Designing a minibinder against a DUF1905 domain-containing protein from Micrococcales

Target sequence: MDQTFEFTAVLWPWRARNQMWTFVTVPDDISDEVEALQSEKRRGFGAVKVRVTVGGTVWDTSMFPSKEHSAYILPIKAAVRKAEGMALDDAVAVSMKLIAV

Starting binder sequence: MSLLEKALRVILKSLFGNFEVEVSEGNDVKVKVDKDAKVEVYELKGPDPKWAVEVTTKDGKKHNYLIFVRDDAALILYEDEDDDLIFIDVPKDQ

Predicted structure:
């Protein structure tokens, strides 16, 4: 599958006990399209490998389904946030590409 | 065994040569590791069944994990020593 998805989303924190994680929520229309593309290959939790571009930074990671958000959520690692000068509650322009398995 | 127990075993096997873990009905967790180490498991609220796991190894290092569970799989998420996010898929059939 050779699809690139582009969207803007807000960087939000998720705090779990002594841990803090930082995510963006993938918009509903993109999430639904990705889920439909993955349904025949789904054999586990449903994490999807993606290549993500934010600003000048490109990295490989996974996004995964969240019932709470009714969408995929995509964690943004600290190294990317530092490199791009991102802060919580910033709007983030994301380009992501599904990685073939 | 439950997906929570399977995920905990994946985590503990990576950190300890010997451990015991039992997850009972109601997801009560009992863990036995080296006496100088500590494992804490916290159930988190929300519609997604999830747990935070904090492991302190005997060298004093802390290791933090999230476990997400659904009907047919679990997902372990953690940040490695290089600040990279690591995802481990724990399917029910394995």

All structures and effects on binding described here come from a model's assessment of the predicted interface, not from measurement.

Q: What does p.Glu54Leu do in strand 4 of the starting binder?

A: The design ranks about the same, so the starting binder remains the template, the best design so far. Binder Glu54 hydrogen-bonds to target Asn18, whereas leucine only grazes target Gln19. That hydrogen bond appears to contribute little.

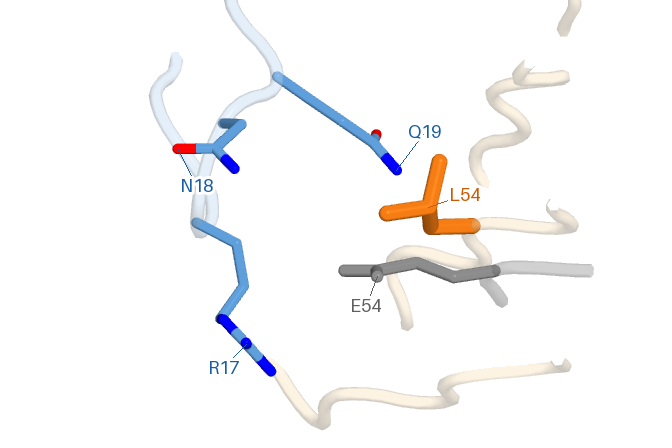
The p.Glu54Leu site, with the old side chain gray, the new one orange, and target Arg17, Asn18 and Gln19 blue. In every panel, a dashed line is a polar contact in that particular model; the discussion ignores those that don't recur across predictions.

Q: How does p.Lys50Val, in the same strand, fare?

A: It brings a predicted gain and joins the template. Both side chains rest against target Trp14, but compact, nonpolar valine may suit the indole ring better than flexible, charged lysine. Binder Tyr42 and Glu54 also gain hydrogen bonds to the target backbone at Arg17 and Asn18, respectively.

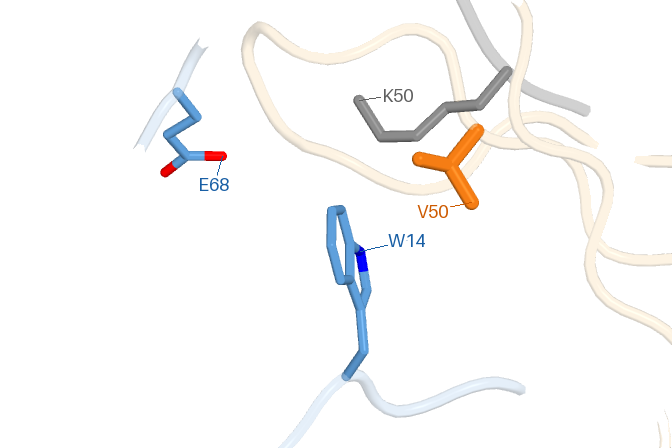
The p.Lys50Val site with target Trp14 and Glu68.

Q: What comes of p.Leu85Gln in strand 7?

A: Predicted affinity is higher, and the mutation is carried forward. Leucine lies against target Pro75 and Lys77. Glutamine keeps those contacts and adds hydrogen bonds to target Trp59, Thr61 and the Pro75 backbone. Its amide seems to satisfy polar groups that leucine cannot, outweighing a lost salt bridge between binder Asp84 and target Lys77.

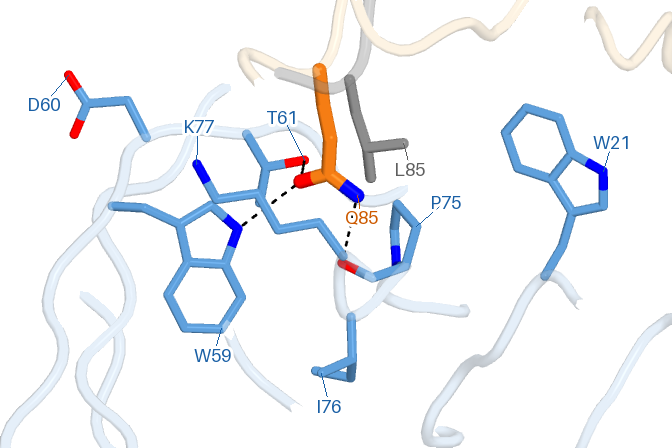
The p.Leu85Gln site with target Trp59, Thr61, Pro75 and Lys77.

Q: What is the effect of p.Leu44Glu, in the loop after strand 3?

A: The design ranks lower and is set aside. Glutamate touches target Trp14 and Ala16 just as leucine does. The likely cost is chemical, since a carboxylate gives up some of its surrounding water to sit on these nonpolar side chains.

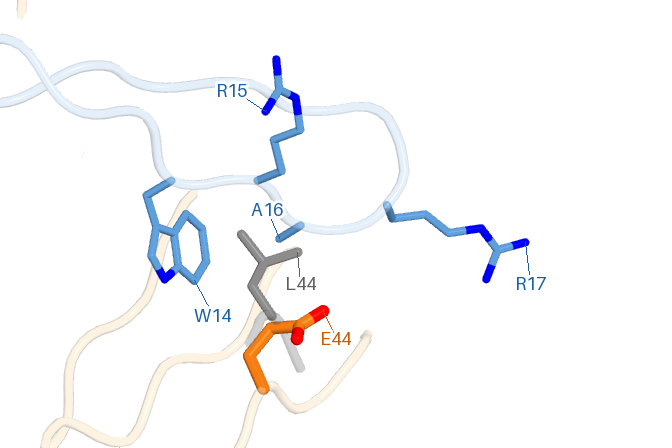
The p.Leu44Glu site with target Trp14, Arg15, Ala16 and Arg17.

Q: What about p.Asp72Asn, in the loop before strand 6?

A: Predicted binding is essentially unchanged, and the template stands. Aspartate has no stable target contact, while asparagine hydrogen-bonds to the backbone of target Gly44. Meanwhile, binder Arg70 trades its bonds to the target backbone at Gly44 and Phe45 for bonding at Pro65, so the changes may cancel.

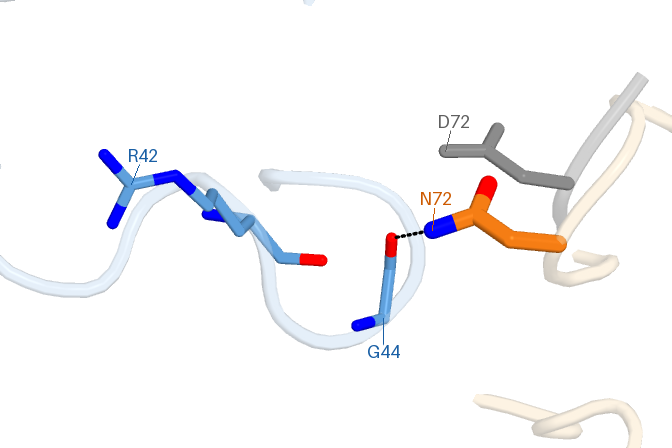
The p.Asp72Asn site with target Arg42 and Gly44.

Q: How does the charge reversal p.Glu43Lys in strand 3 turn out?

A: It is computed to be neutral and is not kept. Neither side chain makes lasting contact with the target, which probably explains why either charge is tolerated.

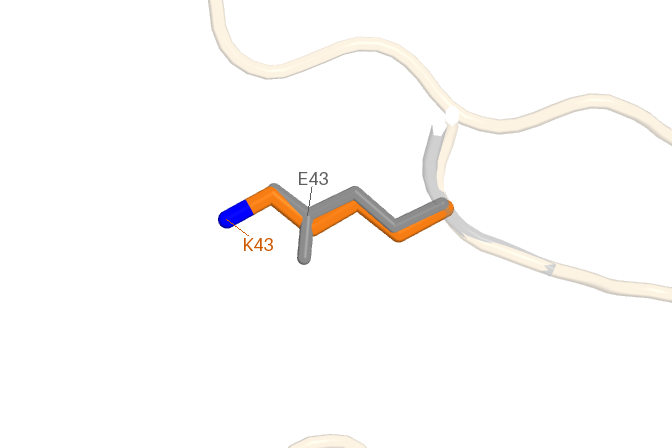
The p.Glu43Lys site, with no target residue near enough to draw.

Q: What happens with p.Arg70Val, in the loop after strand 5?

A: The result is a predicted loss, so arginine stays. Binder Arg70 leans on target Phe45 and hydrogen-bonds to the backbone of target Gly44 and Phe45. Valine preserves the nonpolar contact, but its side chain cannot donate hydrogen bonds, suggesting that this part of the target favors a donor.

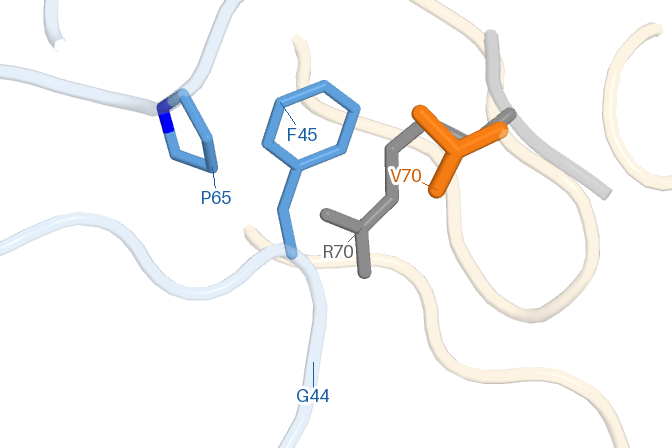
The p.Arg70Val site with target Gly44, Phe45 and Pro65.

Q: Where does p.Tyr78Val, in strand 6, rank?

A: It ranks lower than the template and is dropped. Either residue only brushes target Trp21, so direct contacts do not explain the result. The effect may be indirect, as binder Phe68 loses touch with target Phe23 and binder Gln85 loses its bond to the backbone of target Pro75.

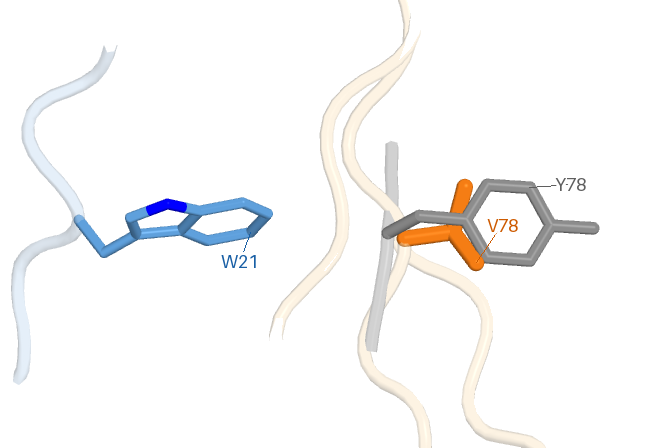
The p.Tyr78Val site with target Trp21.

Q: What does p.Glu54Asp change in strand 4?

A: Predicted affinity stays about level, and the template keeps glutamate. The shorter aspartate still touches and hydrogen-bonds to target Asn18, but gives up the bonds to the target backbone at Arg17 and Asn18. As with leucine here, the lost bonds seem dispensable.

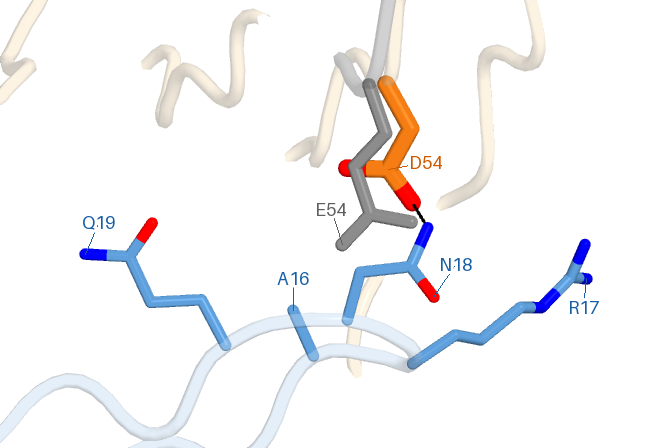
The p.Glu54Asp site with target Ala16, Arg17, Asn18 and Gln19.

Q: How is p.Leu66Glu in strand 5 judged?

A: It is computed to be unfavorable, and leucine is retained. Binder Leu66 sits against target Trp21. Glutamate hydrogen-bonds to target Gln19 and Trp21 and also touches Trp14 and Ala16, while binder Glu40 loses its salt bridge to target Arg17. The new bonds probably fail to repay the cost of placing a charge among aromatic rings.

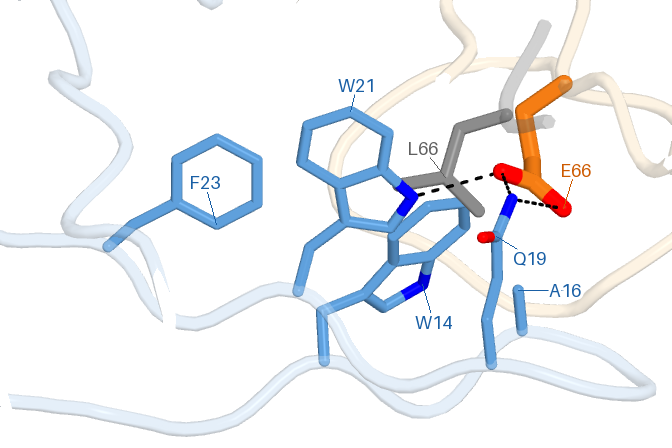
The p.Leu66Glu site with target Trp14, Ala16, Gln19 and Trp21.

Q: What follows from p.Val50Arg in strand 4?

A: By the model, this design is less likely to bind, so valine stays. Valine fits against target Trp14, whereas arginine only skims that ring and target Glu68. Together with the earlier lysine, this suggests that a long, positive side chain serves here less well than a small hydrophobic one.

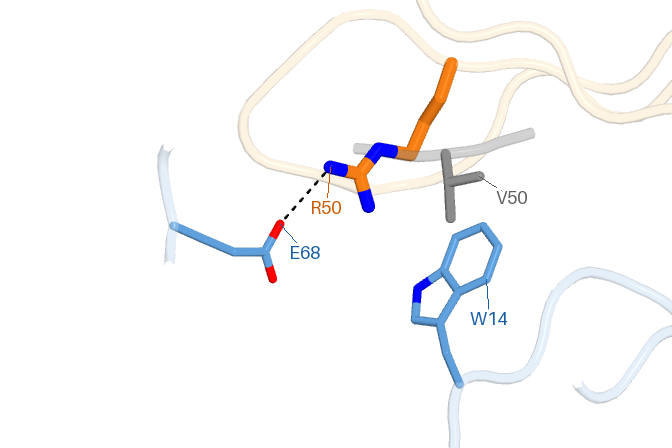
The p.Val50Arg site with target Trp14 and Glu68.

Q: What does p.Asp83Pro do in strand 7?

A: It causes a large predicted loss and is discarded. Binder Asp83 hydrogen-bonds through its backbone to target Lys77 and rests against target Ala79, while proline holds no steady contact. Proline lacks a backbone NH and restricts the chain's shape, either of which could break this attachment.

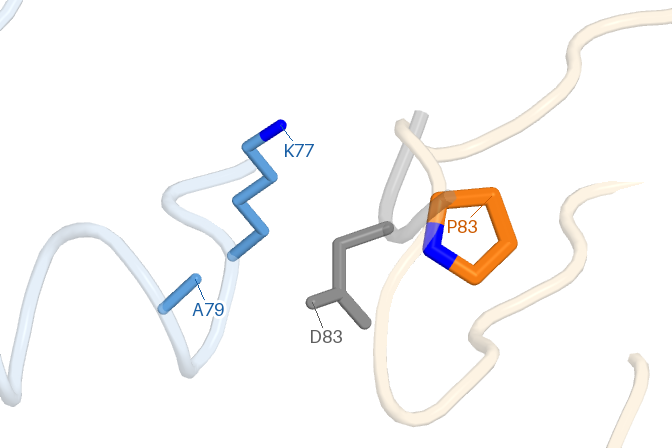
The p.Asp83Pro site with target Lys77 and Ala79.

Q: How does p.Gln85Ser, further along that strand, compare with the template?

A: Predicted affinity is lower, and glutamine remains. The hydrogen bonds to target Trp59, Thr61 and the Pro75 backbone disappear, leaving faint contact with target Trp21, Thr61 and Pro75. Serine is polar too, but apparently too short to reach glutamine's partners.

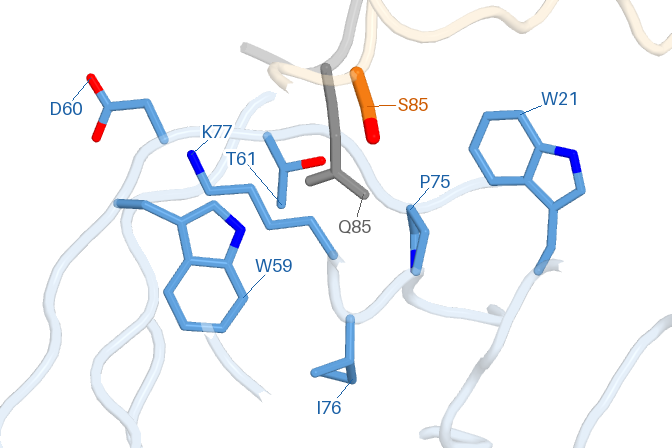
The p.Gln85Ser site with target Trp21, Trp59, Thr61 and Pro75.

Q: What is the outcome of the loop mutation p.Leu44Ile?

A: The design ranks lower and is not adopted. Both isomers contact target Trp14 and Ala16, but binder Asp48 loses its contact with that tryptophan, as it does with glutamate at binder position 44. Hydrophobicity alone seems insufficient, and branching nearer the backbone may shift the loop.

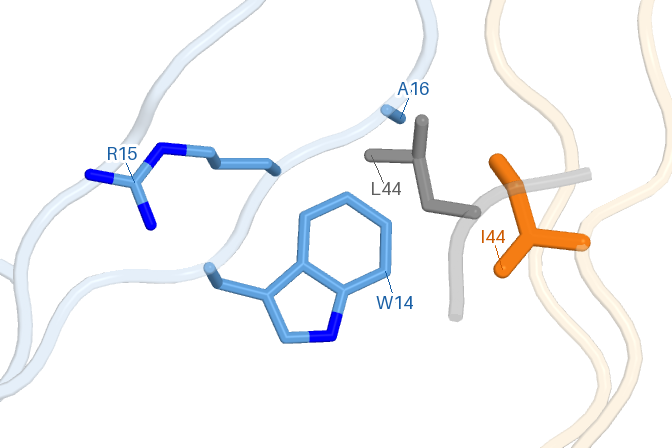
The p.Leu44Ile site with target Trp14, Arg15 and Ala16.

Q: How does p.Glu79Asp in strand 6 fare?

A: It ranks far lower, so the template is unchanged. Glutamate lies against target Lys77, while aspartate loses that contact and scarcely reaches target Trp21. Binder Tyr42 and Glu54 also lose bonds to the target backbone around Arg17. With the charge unchanged, length seems to matter, though the contacts do not fully explain so large a drop.

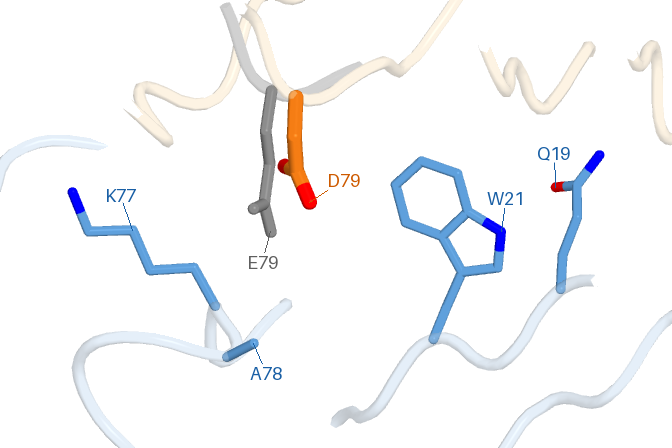
The p.Glu79Asp site with target Gln19, Trp21, Lys77 and Ala78.

Q: What comes of p.Tyr42Arg in strand 3?

A: The model finds binding less likely, and tyrosine is kept. Binder Tyr42 lies along target Arg17 and hydrogen-bonds to its backbone. Arginine stays in contact but loses the bond and brings like charges together, which probably adds repulsion.

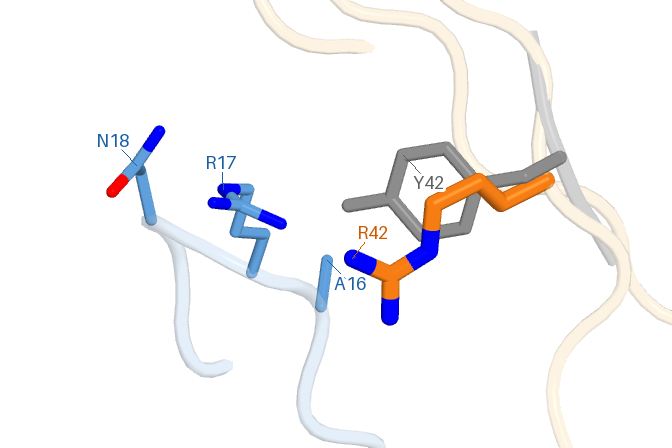
The p.Tyr42Arg site with target Ala16, Arg17 and Asn18.

Q: What happens with p.Leu77Tyr in strand 6?

A: It is computed to be favorable and enters the template. Leucine touches target Trp21, Phe23 and Pro75, and tyrosine keeps only Trp21 and Pro75. No new contact explains the gain, but a flat aromatic ring may fit the tryptophan and proline surfaces better.

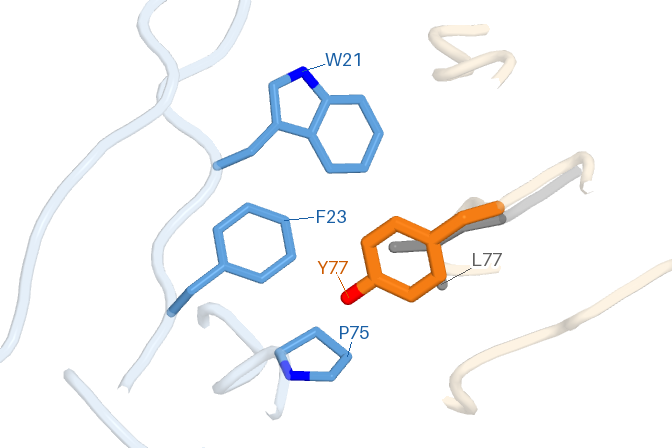
The p.Leu77Tyr site with target Trp21, Phe23 and Pro75.

Q: What does p.Leu44Glu do on this updated template?

A: It gives a predicted loss and is left out. Where leucine nestles against target Trp14 and Ala16, glutamate now makes only glancing contact with them and target Arg15. Binder Asp48 again parts from target Trp14, supporting the idea that this loop needs leucine's shape and nonpolar character.

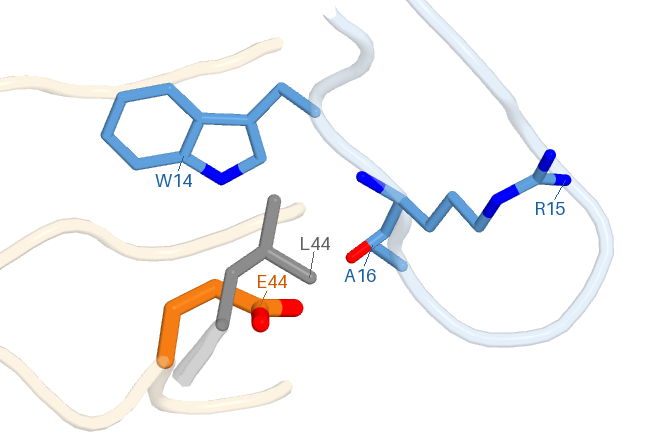
The p.Leu44Glu site with target Trp14, Arg15 and Ala16.

The best design overall carries p.Lys50Val/p.Leu77Tyr/p.Leu85Gln. It ranks far higher than the starting binder, and its interface is predicted with confidence.

Final binder sequence: MSLLEKALRVILKSLFGNFEVEVSEGNDVKVKVDKDAKVEVYELKGPDPVWAVEVTTKDGKKHNYLIFVRDDAALIYYEDEDDDQIFIDVPKDQ

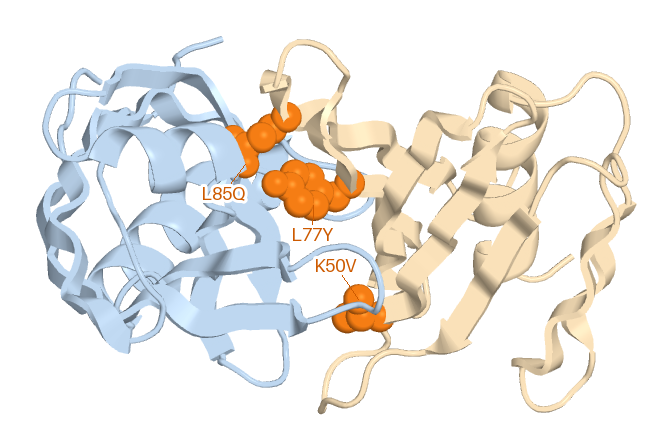
The final complex, with the target pale blue, the binder pale orange and the side chains changed from the start as orange spheres.

Q: What does this target want from a binder?

A: The predictions favor hydrophobic cover for the target's tryptophans, with binder Leu44 and Val50 on Trp14, and binder Leu66 and the aromatic Tyr77 on Trp21. Binder Phe68, Leu75 and Phe87 cover the patch around target Phe45 and Phe64 in the model, although no mutation tests them.

Around this core, they favor polar side chains with enough reach: binder Gln85 for target Trp59 and Thr61, binder Glu79 for target Lys77, binder Arg70 for the target backbone at Phe45, and binder Tyr42 for target Arg17. They also favor keeping binder Tyr78 and the backbone hydrogen bond of binder Asp83. Binder positions 43, 54 and 72 tolerate the substitutions tried.

In the binder, the predictions argue most strongly against proline at 83 and a shorter acid at 79. They also disfavor glutamate at 44 or 66, isoleucine at 44, long positive side chains at 42 or 50, valine at 70 or 78, and serine at 85.